Client: An exposed phenylalanine sits on the strands of my target, a DUF3850 domain-containing protein from Enterococcaceae.

The target sequence is: MKDIRYKNQRIVHDLKIDPRYFRDLELGSKTFEVRKDDRPFRINDMLLLQSFDVKNQEYTGSTVFASVVGIFGRADHEKDYVKEGYVILSIEIIKTRYVMD

My starting 84-residue minibinder is: MSKAEEAFTIYLSDDDEGNEKDSLLNYGLTIEDMVEVLREAGKSEEQIKEFKKEFKKIKKKEKDLRDLFLEILIAFFKILRAPN

In silico complex, binder last:
């Protein structure tokens, strides 16, 4: 997997989202994710954002599949604008799956 | 959370117009790679068999590559999240 002669690599990050944000992402009014920088997010990685109902502790089935097209908050000159340990991911939606409940 | 649950590497082919369009290799995803991740996460052979069955079902059903990829990833992470 570390052998660069094989291919460009993308990581798929499986992340929970609040059902309220799923609608905003689906409608296109929200085009970013604010996330703890606790994994190796890279440009061209993918996000599988799965709607999760915290009250009932269950996935709703609604899902956003997106690519990371920008990362803000890691450079020294960016760190004052983002909470320490966090990044802002600019995303491009590839596909959504809505499950009515 | 295991190393396998934190990141799942998908290989993106550089020549996706030149490869077979039915192959997940055009998006850098193979069933063998996904099964390897499940084994590293300590999943049972019954869980892996369940994933392979679902993978085959989804591949037969879905014609749109984006829908195919989405459904396979949902099924994969459902197994990965399940208790061992």
């Amino acid at each position: 997997m570390k052998d660069i002669r094989y291919k460009n690599q993308r990581i798929v990050h499986d992340l929970k989202i609040d059902p309220r944000y799923f609608r905003d992402l689906e409608l296109g009014s929200k085009t970013f994710e604010v996330r703890k920088d606790d994994r190796p997010f890279r440009i061209n990685d993918m996000l599988l954002l799965q709607s999760f109902d915290v009250k009932n502790q269950e996935y709703t089935g609604s899902t956003v599949f997106a690519s990371v097209v920008g990362i803000f908050g890691r450079a020294d000159h960016e760190k004052d604008y983002v909470k320490e340990g966090y990044v802002i991911l600019s995303i491009e939606i590839i596909k959504t799956r809505y499950v009515m409940d | 959370m295991s190393k396998a649950e934190e990141a799942f590497t998908i290989y993106l082919s550089d020549d996706d117009e030149g490869n077979e369009k039915d192959s997940l290799l055009n998006y850098g995803l193979t069933i063998e790679d996904m099964v390897e991740v499940l084994r590293e996460a300590g999943k049972s052979e019954e869980q892996i068999k369940e994933f392979k069955k679902e993978f085959k079902k989804i591949k037969k059903k879905e014609k749109d590559l984006r829908d195919l990829f989405l459904e396979i990833l949902i099924a994969f992470f459902k197994i990965l999240r399940a208790p061992n």

How do they meet?

Consultant: The binder's fourth helix covers that residue, target Phe65, and forms salt bridges with target Asp14, Lys95 and Arg97. All structures and binding outcomes here are computed estimates, untested by experiment.

Client: Can I change binder glutamate 71 to arginine without losing binding?

Consultant: No, binding is predicted to drop. Glu71 forms the salt bridge with target Arg97, and the mutant has no reliable pose. Facing one positive charge with another probably causes repulsion.

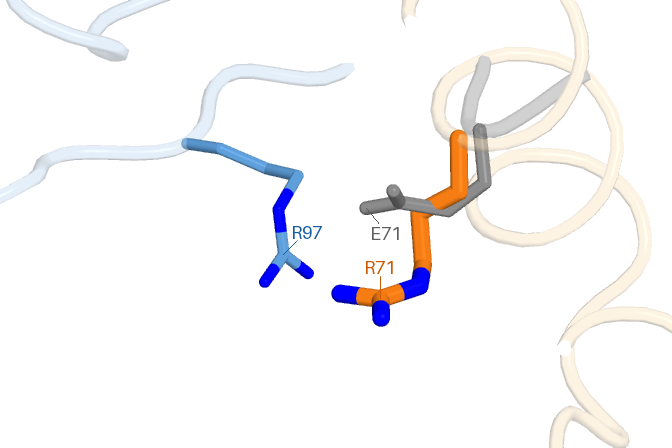
Glutamate 71 to arginine beside target Arg97, with the old side chain gray, the new one orange and target residues blue. Dashes in these pictures mark polar contacts in a single prediction; the text counts only contacts that most of the models share.

Client: Is arginine 66 to leucine with leucine 73 to tyrosine an improvement or a regression?

Consultant: A predicted regression. Arg66 rests on target Ile94, and Leu73 on target Val12, Leu48 and Phe65. The mutant cannot be placed confidently; a larger, more polar tyrosine may fit that greasy patch poorly.

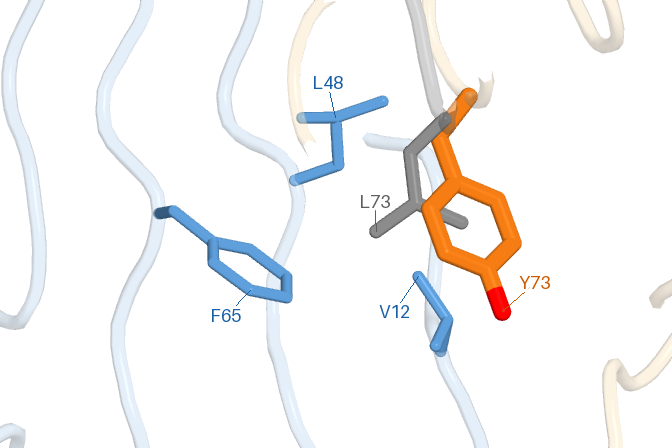
Leucine 73 to tyrosine among target Val12, Leu48 and Phe65.

Client: Does the binder attach better after arginine 66 to leucine alone?

Consultant: Yes, it is predicted to, and this becomes the working design. Leu66 reaches target Phe65 and Lys95 as well as Ile94, although the pose shifts and Leu73 leaves target Leu48. Leucine seems to suit this largely nonpolar surface, which implicates Tyr73 in the previous loss.

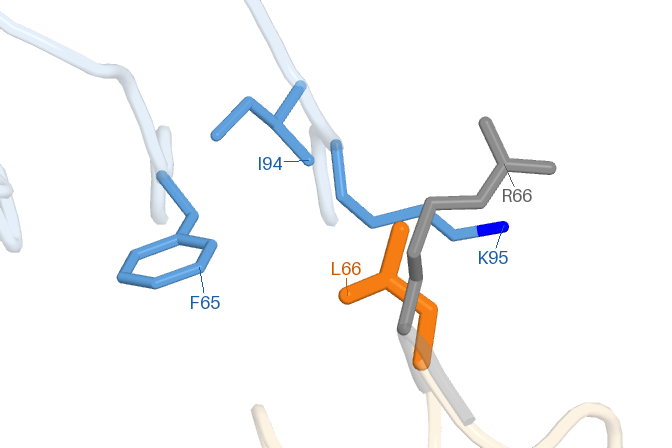
Arginine 66 to leucine beside target Phe65, Ile94 and Lys95.

Client: How is binding affected by glutamate 6 to methionine, isoleucine 10 to arginine, aspartate 14 to lysine and isoleucine 74 to methionine?

Consultant: Negatively, in the predictions, with a shifted pose. Binder positions 6 and 10 lose backbone hydrogen bonds to target Asp14 and Arg10, and position 10 also leaves target Val12. Lys14 loses a faint contact with target Asn8, while Met74 keeps target Thr63 but not Arg97. Disrupted strand pairing is a plausible cause.

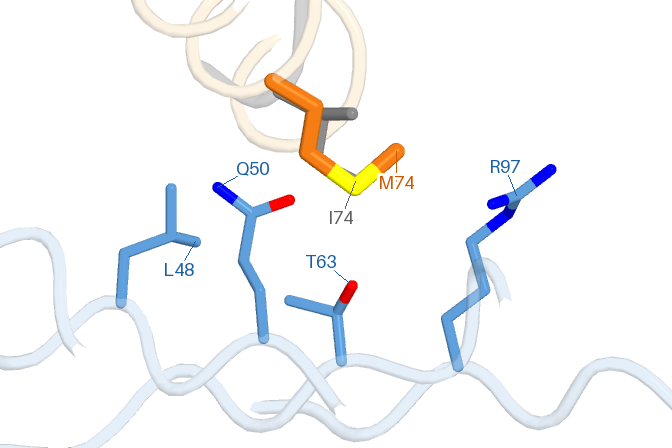
Isoleucine 74 to methionine near target Leu48, Gln50, Thr63 and Arg97.

Client: Can I safely order isoleucine 10, leucine 73 and phenylalanine 77 each to tryptophan, plus arginine 81 to methionine?

Consultant: No, predicted binding falls sharply, and no dependable pose emerges. Ile10 and Phe77 normally share target Val12, while Leu73 covers target Phe65, so the tryptophans may overcrowd the interface. Methionine also cannot replace Arg81's salt bridge to target Asp14.

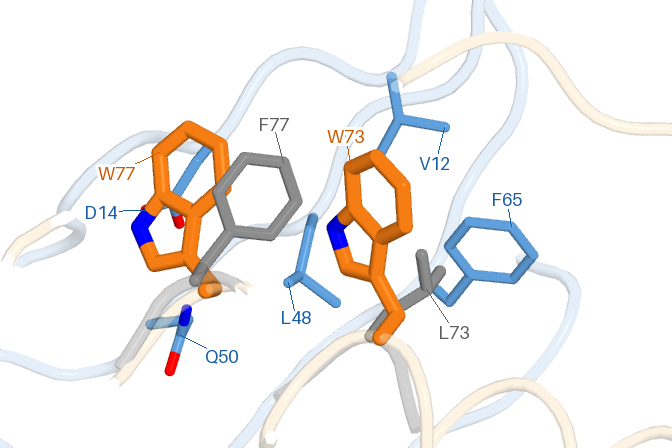
Leucine 73 and phenylalanine 77 to tryptophan, laid onto the earlier pose near target Val12, Asp14, Leu48 and Phe65.

Client: Is threonine 9 to valine with tyrosine 11 to lysine a step forward or back?

Consultant: Forward, by prediction, and both join the working design. The pose shifts, and Val9 settles against target Gln9, where Thr9 only grazes target Arg10 and Ile11. Lys11 gives up Tyr11's packing on that glutamine, just brushing it and target Asn8. Valine's preference for strands may help, but neither edit is isolated.

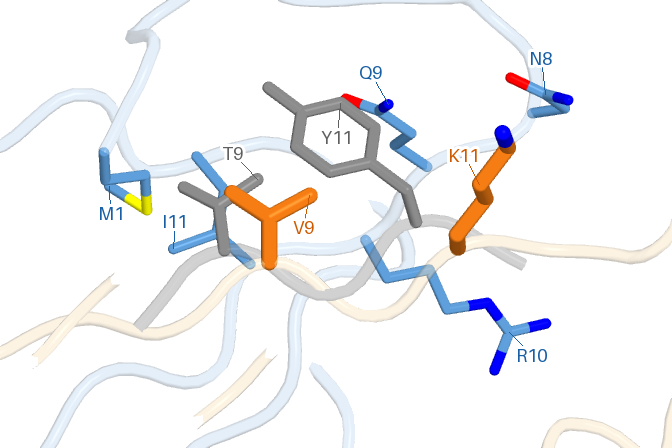
Threonine 9 to valine and tyrosine 11 to lysine near target Asn8, Gln9, Arg10 and Ile11.

Client: Does lysine 3 to tyrosine make it attach better?

Consultant: No, modelled binding is about as before, so the working design stays. The edit removes a positive charge near target Arg39, but Tyr3 finds no lasting partner. Contacts gained elsewhere, Leu12 with target Asn8 and Leu73 with target Val12, bring no clear benefit.

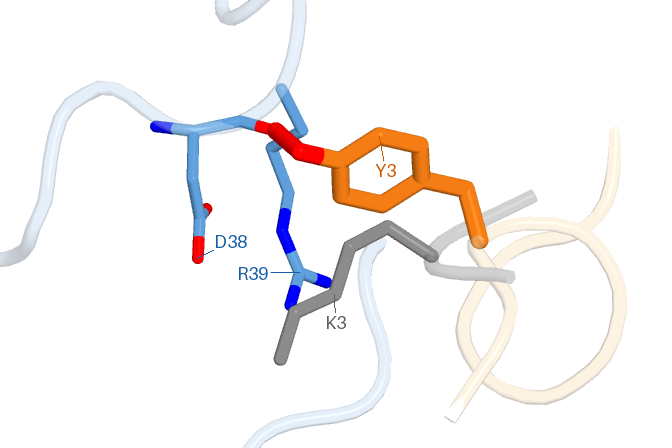
Lysine 3 to tyrosine near target Asp38 and Arg39.

Client: How is binding affected by lysine 3 to tyrosine together with phenylalanine 8 to tyrosine, leucine 12 to lysine and leucine 70 to valine?

Consultant: Positively, the predictions say, and all four carry forward. Tyr3 now lies against target Arg39 and Pro40. Tyr8 keeps the backbone bond to target Val12, while Lys12 has looser contact with target Asn8. Val70 stays on target Phe65 and trades Arg97 for Lys95. The new loop packing may contribute, but credit belongs to the set.

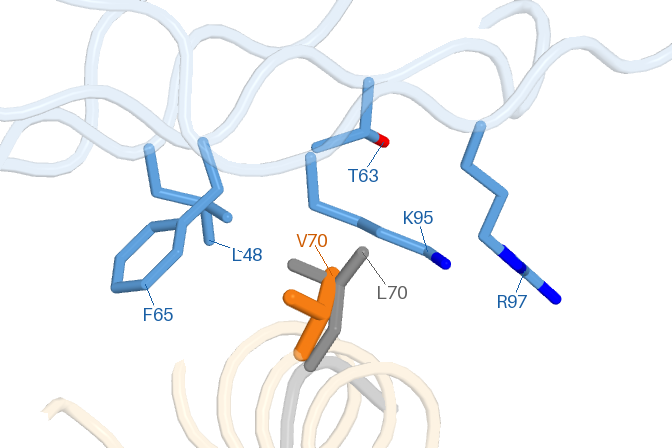
Leucine 70 to valine near target Phe65, Lys95 and Arg97.

Client: Can I order alanine 7 to isoleucine, isoleucine 10 to methionine, phenylalanine 69 to serine and valine 70 to isoleucine without losing binding?

Consultant: Yes, binding is expected to improve, making this the working design. Ile7 turns glancing contacts into packing on target Ile11 and His13. Met10 keeps its backbone bond and spreads from target Val12 to Arg10 and Met46. Ile70 retains target Phe65 and Lys95, and Ile74 gains target Leu48. Together, the fuller packing seems to outweigh Ser69 letting go of target Phe65.

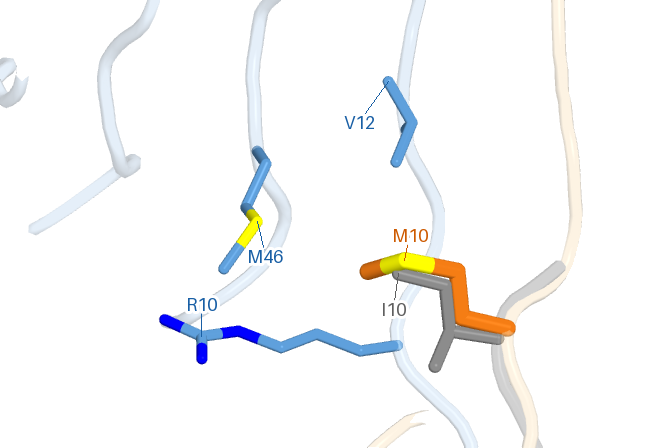
Isoleucine 10 to methionine beside target Arg10, Val12 and Met46.

Client: Is glutamate 17 to aspartate an improvement or a regression?

Consultant: Neither; predicted binding is on par, and the edit is not kept. Both acids sit in a loop without steadily touching the target, so their length probably matters little.

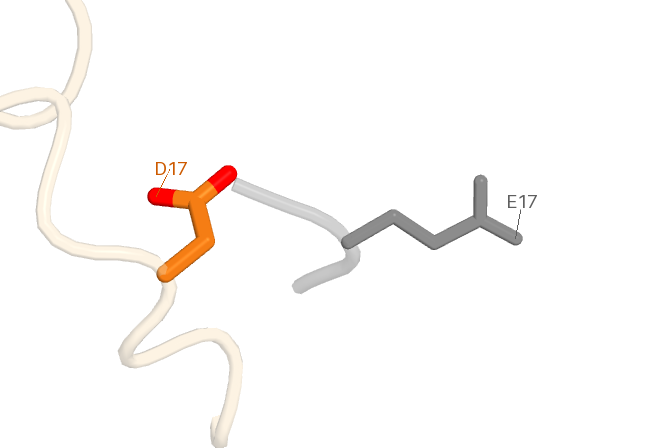
Glutamate 17 to aspartate, with the old binder laid onto the new pose and no target residue close enough to draw.

Client: Does it attach better with valine 9 to histidine, lysine 11 to aspartate, leucine 24 to methionine and glutamate 36 to glutamine?

Consultant: No, it is predicted to attach less well, in a different pose. His9 and Asp11 lose contact with target Gln9, and Met24 loses Leu24's hold on target Met46 and Phe65. Position 36 has no stable contact either way. The strand edits may undermine pairing, though no single culprit is established.

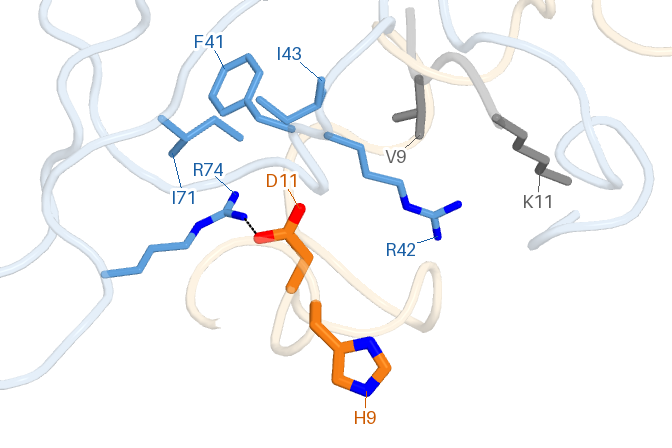
Valine 9 to histidine and lysine 11 to aspartate, with the old binder laid onto the new pose near target Phe41, Arg42 and Ile43.

Client: What happens to binding with glutamate 6 to alanine, leucine 66 to alanine, isoleucine 74 to tyrosine and arginine 81 to glutamate?

Consultant: It is predicted to suffer badly, leaving no trustworthy pose. The alanines remove Glu6's salt bridge to target Arg39 and most of Leu66's packing surface. Tyrosine may crowd Ile74's place on target Leu48 and Thr63, and Glu81 would put an acid opposite target Asp14. Any of these could contribute.

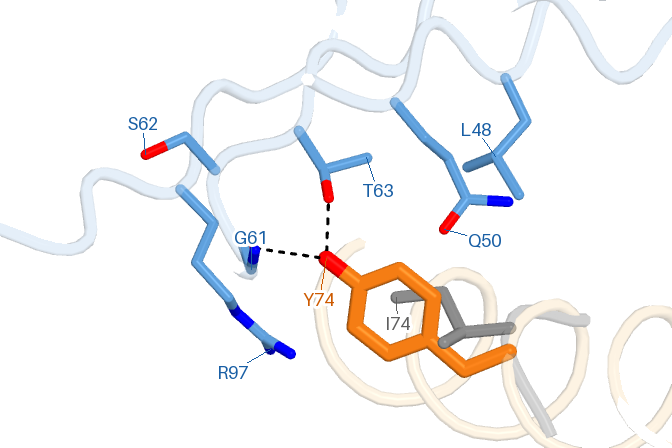
Isoleucine 74 to tyrosine near target Leu48, Gln50, Thr63 and Arg97.

Client: Is it safe to order isoleucine 7 to methionine, valine 9 to isoleucine, lysine 63 to arginine and glutamate 71 to aspartate?

Consultant: Yes, predicted binding holds steady, though the working design is unchanged. Met7 adds target Pro40, Ile9 stays on target Gln9, and position 63 remains unengaged. Asp71 keeps the salt bridge to target Arg97 without the packing. These conservative swaps appear to preserve the essential chemistry.

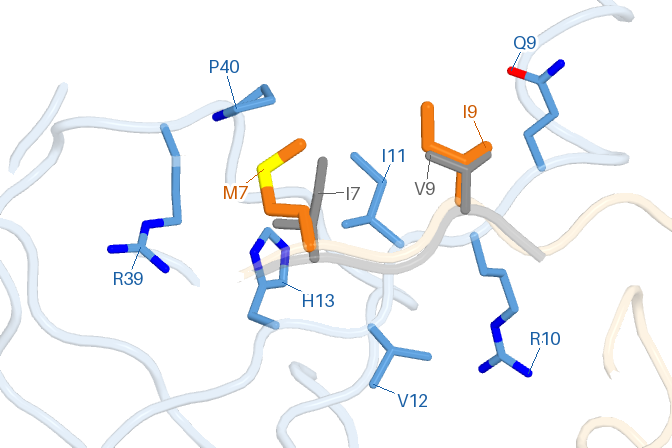
Isoleucine 7 to methionine and valine 9 to isoleucine near target Gln9, Ile11, His13 and Pro40.

Client: Is aspartate 22 to methionine with isoleucine 70 to valine a gain or a loss?

Consultant: A large predicted loss. Val70 keeps target Phe65 but drops Lys95, and position 22 has no steady partner before or after. The pose shifts, costing binder Tyr3, Glu6 and Ile7 some contacts. Since Val70 appears in an earlier improvement, the local changes don't explain so large a fall.

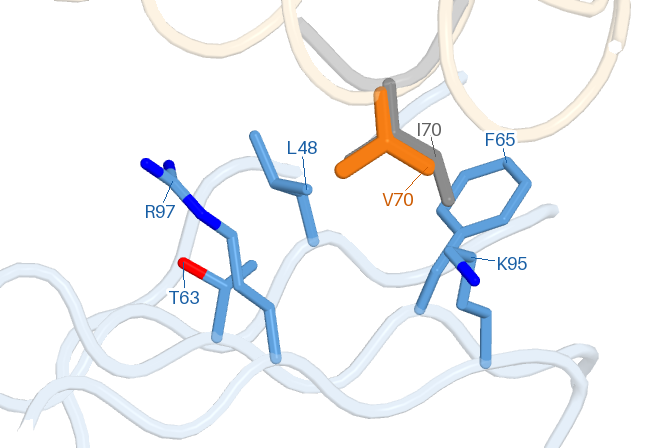
Isoleucine 70 to valine near target Phe65, Lys95 and Arg97.

Client: Does it attach better after tyrosine 8 to methionine and tyrosine 27 to phenylalanine?

Consultant: No, modelled attachment is weaker. Met8 loses the backbone bond to target Val12. Position 27 moves from target Arg10 to Phe65, which binder Leu24 leaves. An aromatic residue at 8 may steady the strand, or Tyr27's hydroxyl may suit the arginine's surroundings.

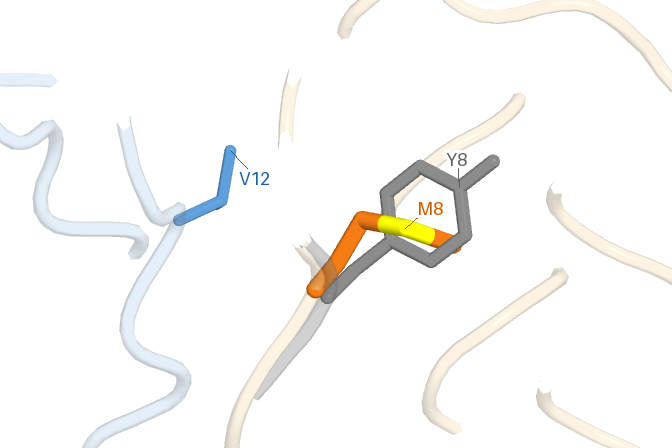
Tyrosine 8 to methionine beside target Val12.

Client: How is binding affected by tyrosine 3 to leucine, glutamate 6 to leucine, tyrosine 27 to glutamate and aspartate 33 to glutamate?

Consultant: Negatively, by prediction. Both leucines lose target Arg39, Glu27 loses target Arg10, and position 33 stays out of contact. The pose shifts, and Tyr8's backbone bond to target Val12 goes too. The original rings and Glu6's charge probably suit those arginines better.

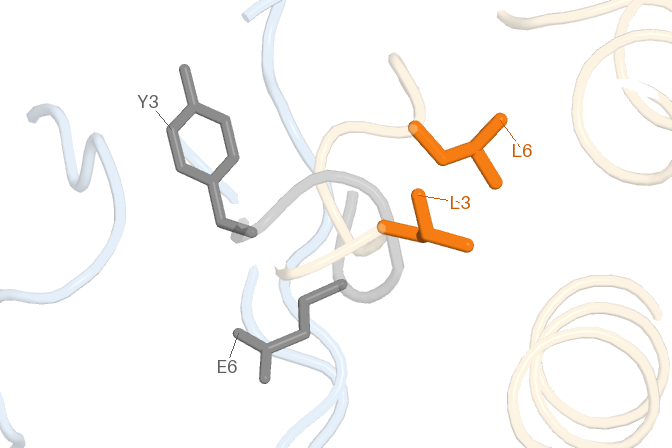
Tyrosine 3 and glutamate 6 to leucine, with the old binder laid onto the new pose and no target residue close enough to draw.

Client: Can I order glutamate 20 to alanine without losing binding?

Consultant: Yes, binding is expected to hold, but the edit is not adopted. Unlike Glu20, Ala20 touches target Met46, and binder Lys21 gains target Ile94. These extra contacts apparently add little.

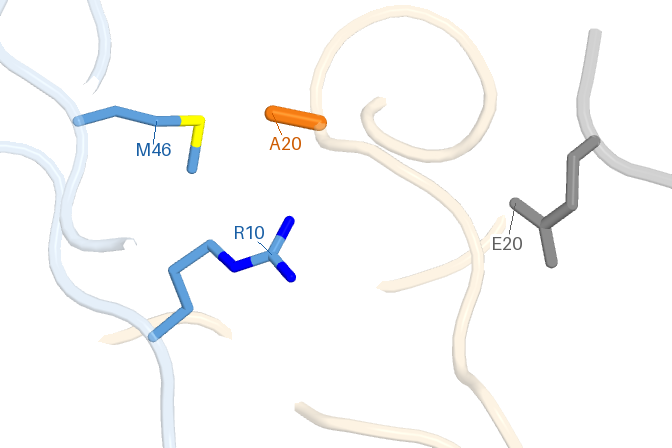
Glutamate 20 to alanine, with the old binder laid onto the new pose near target Arg10 and Met46.

Client: Which design is best overall?

Consultant: The mutant that introduces Ile7, Met10, Ser69 and Ile70. It has a confidently modelled interface and is predicted to bind far better than the start.

Its sequence is: MSYAEEIYVMKKSDDDEGNEKDSLLNYGLTIEDMVEVLREAGKSEEQIKEFKKEFKKIKKKEKDLLDLSIEILIAFFKILRAPN

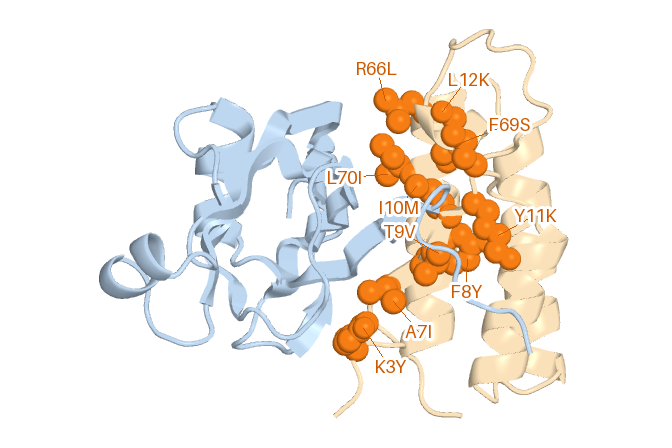
The final complex, with the target pale blue, the binder pale orange and side chains that differ from the start as orange spheres.

Client: What does this target want from a binder?

Consultant: The predictions favor a paired strand beside a hydrophobic helix face. Binder positions 6, 8, 10 and 12 make backbone bonds to target Asp14, Val12, Arg10 and Asn8. That stretch does best with nonpolar side chains at 7, 9 and 10 and an aromatic at 8, while Tyr3, Glu6 and Tyr27 meet target arginines.

Aliphatic binder residues at 24, 66, 70 and 73 surround target Phe65, and Ile74 and Phe77 cover target Leu48. Acids at 67 and 71 pair with target Lys95 and Arg97, and Arg81 with target Asp14.

Many of these preferences come from grouped edits. With that caution, the predictions favor avoiding bulky aromatics at 73 and 74, reversed charges at the salt bridges, and changes that unpair the strand.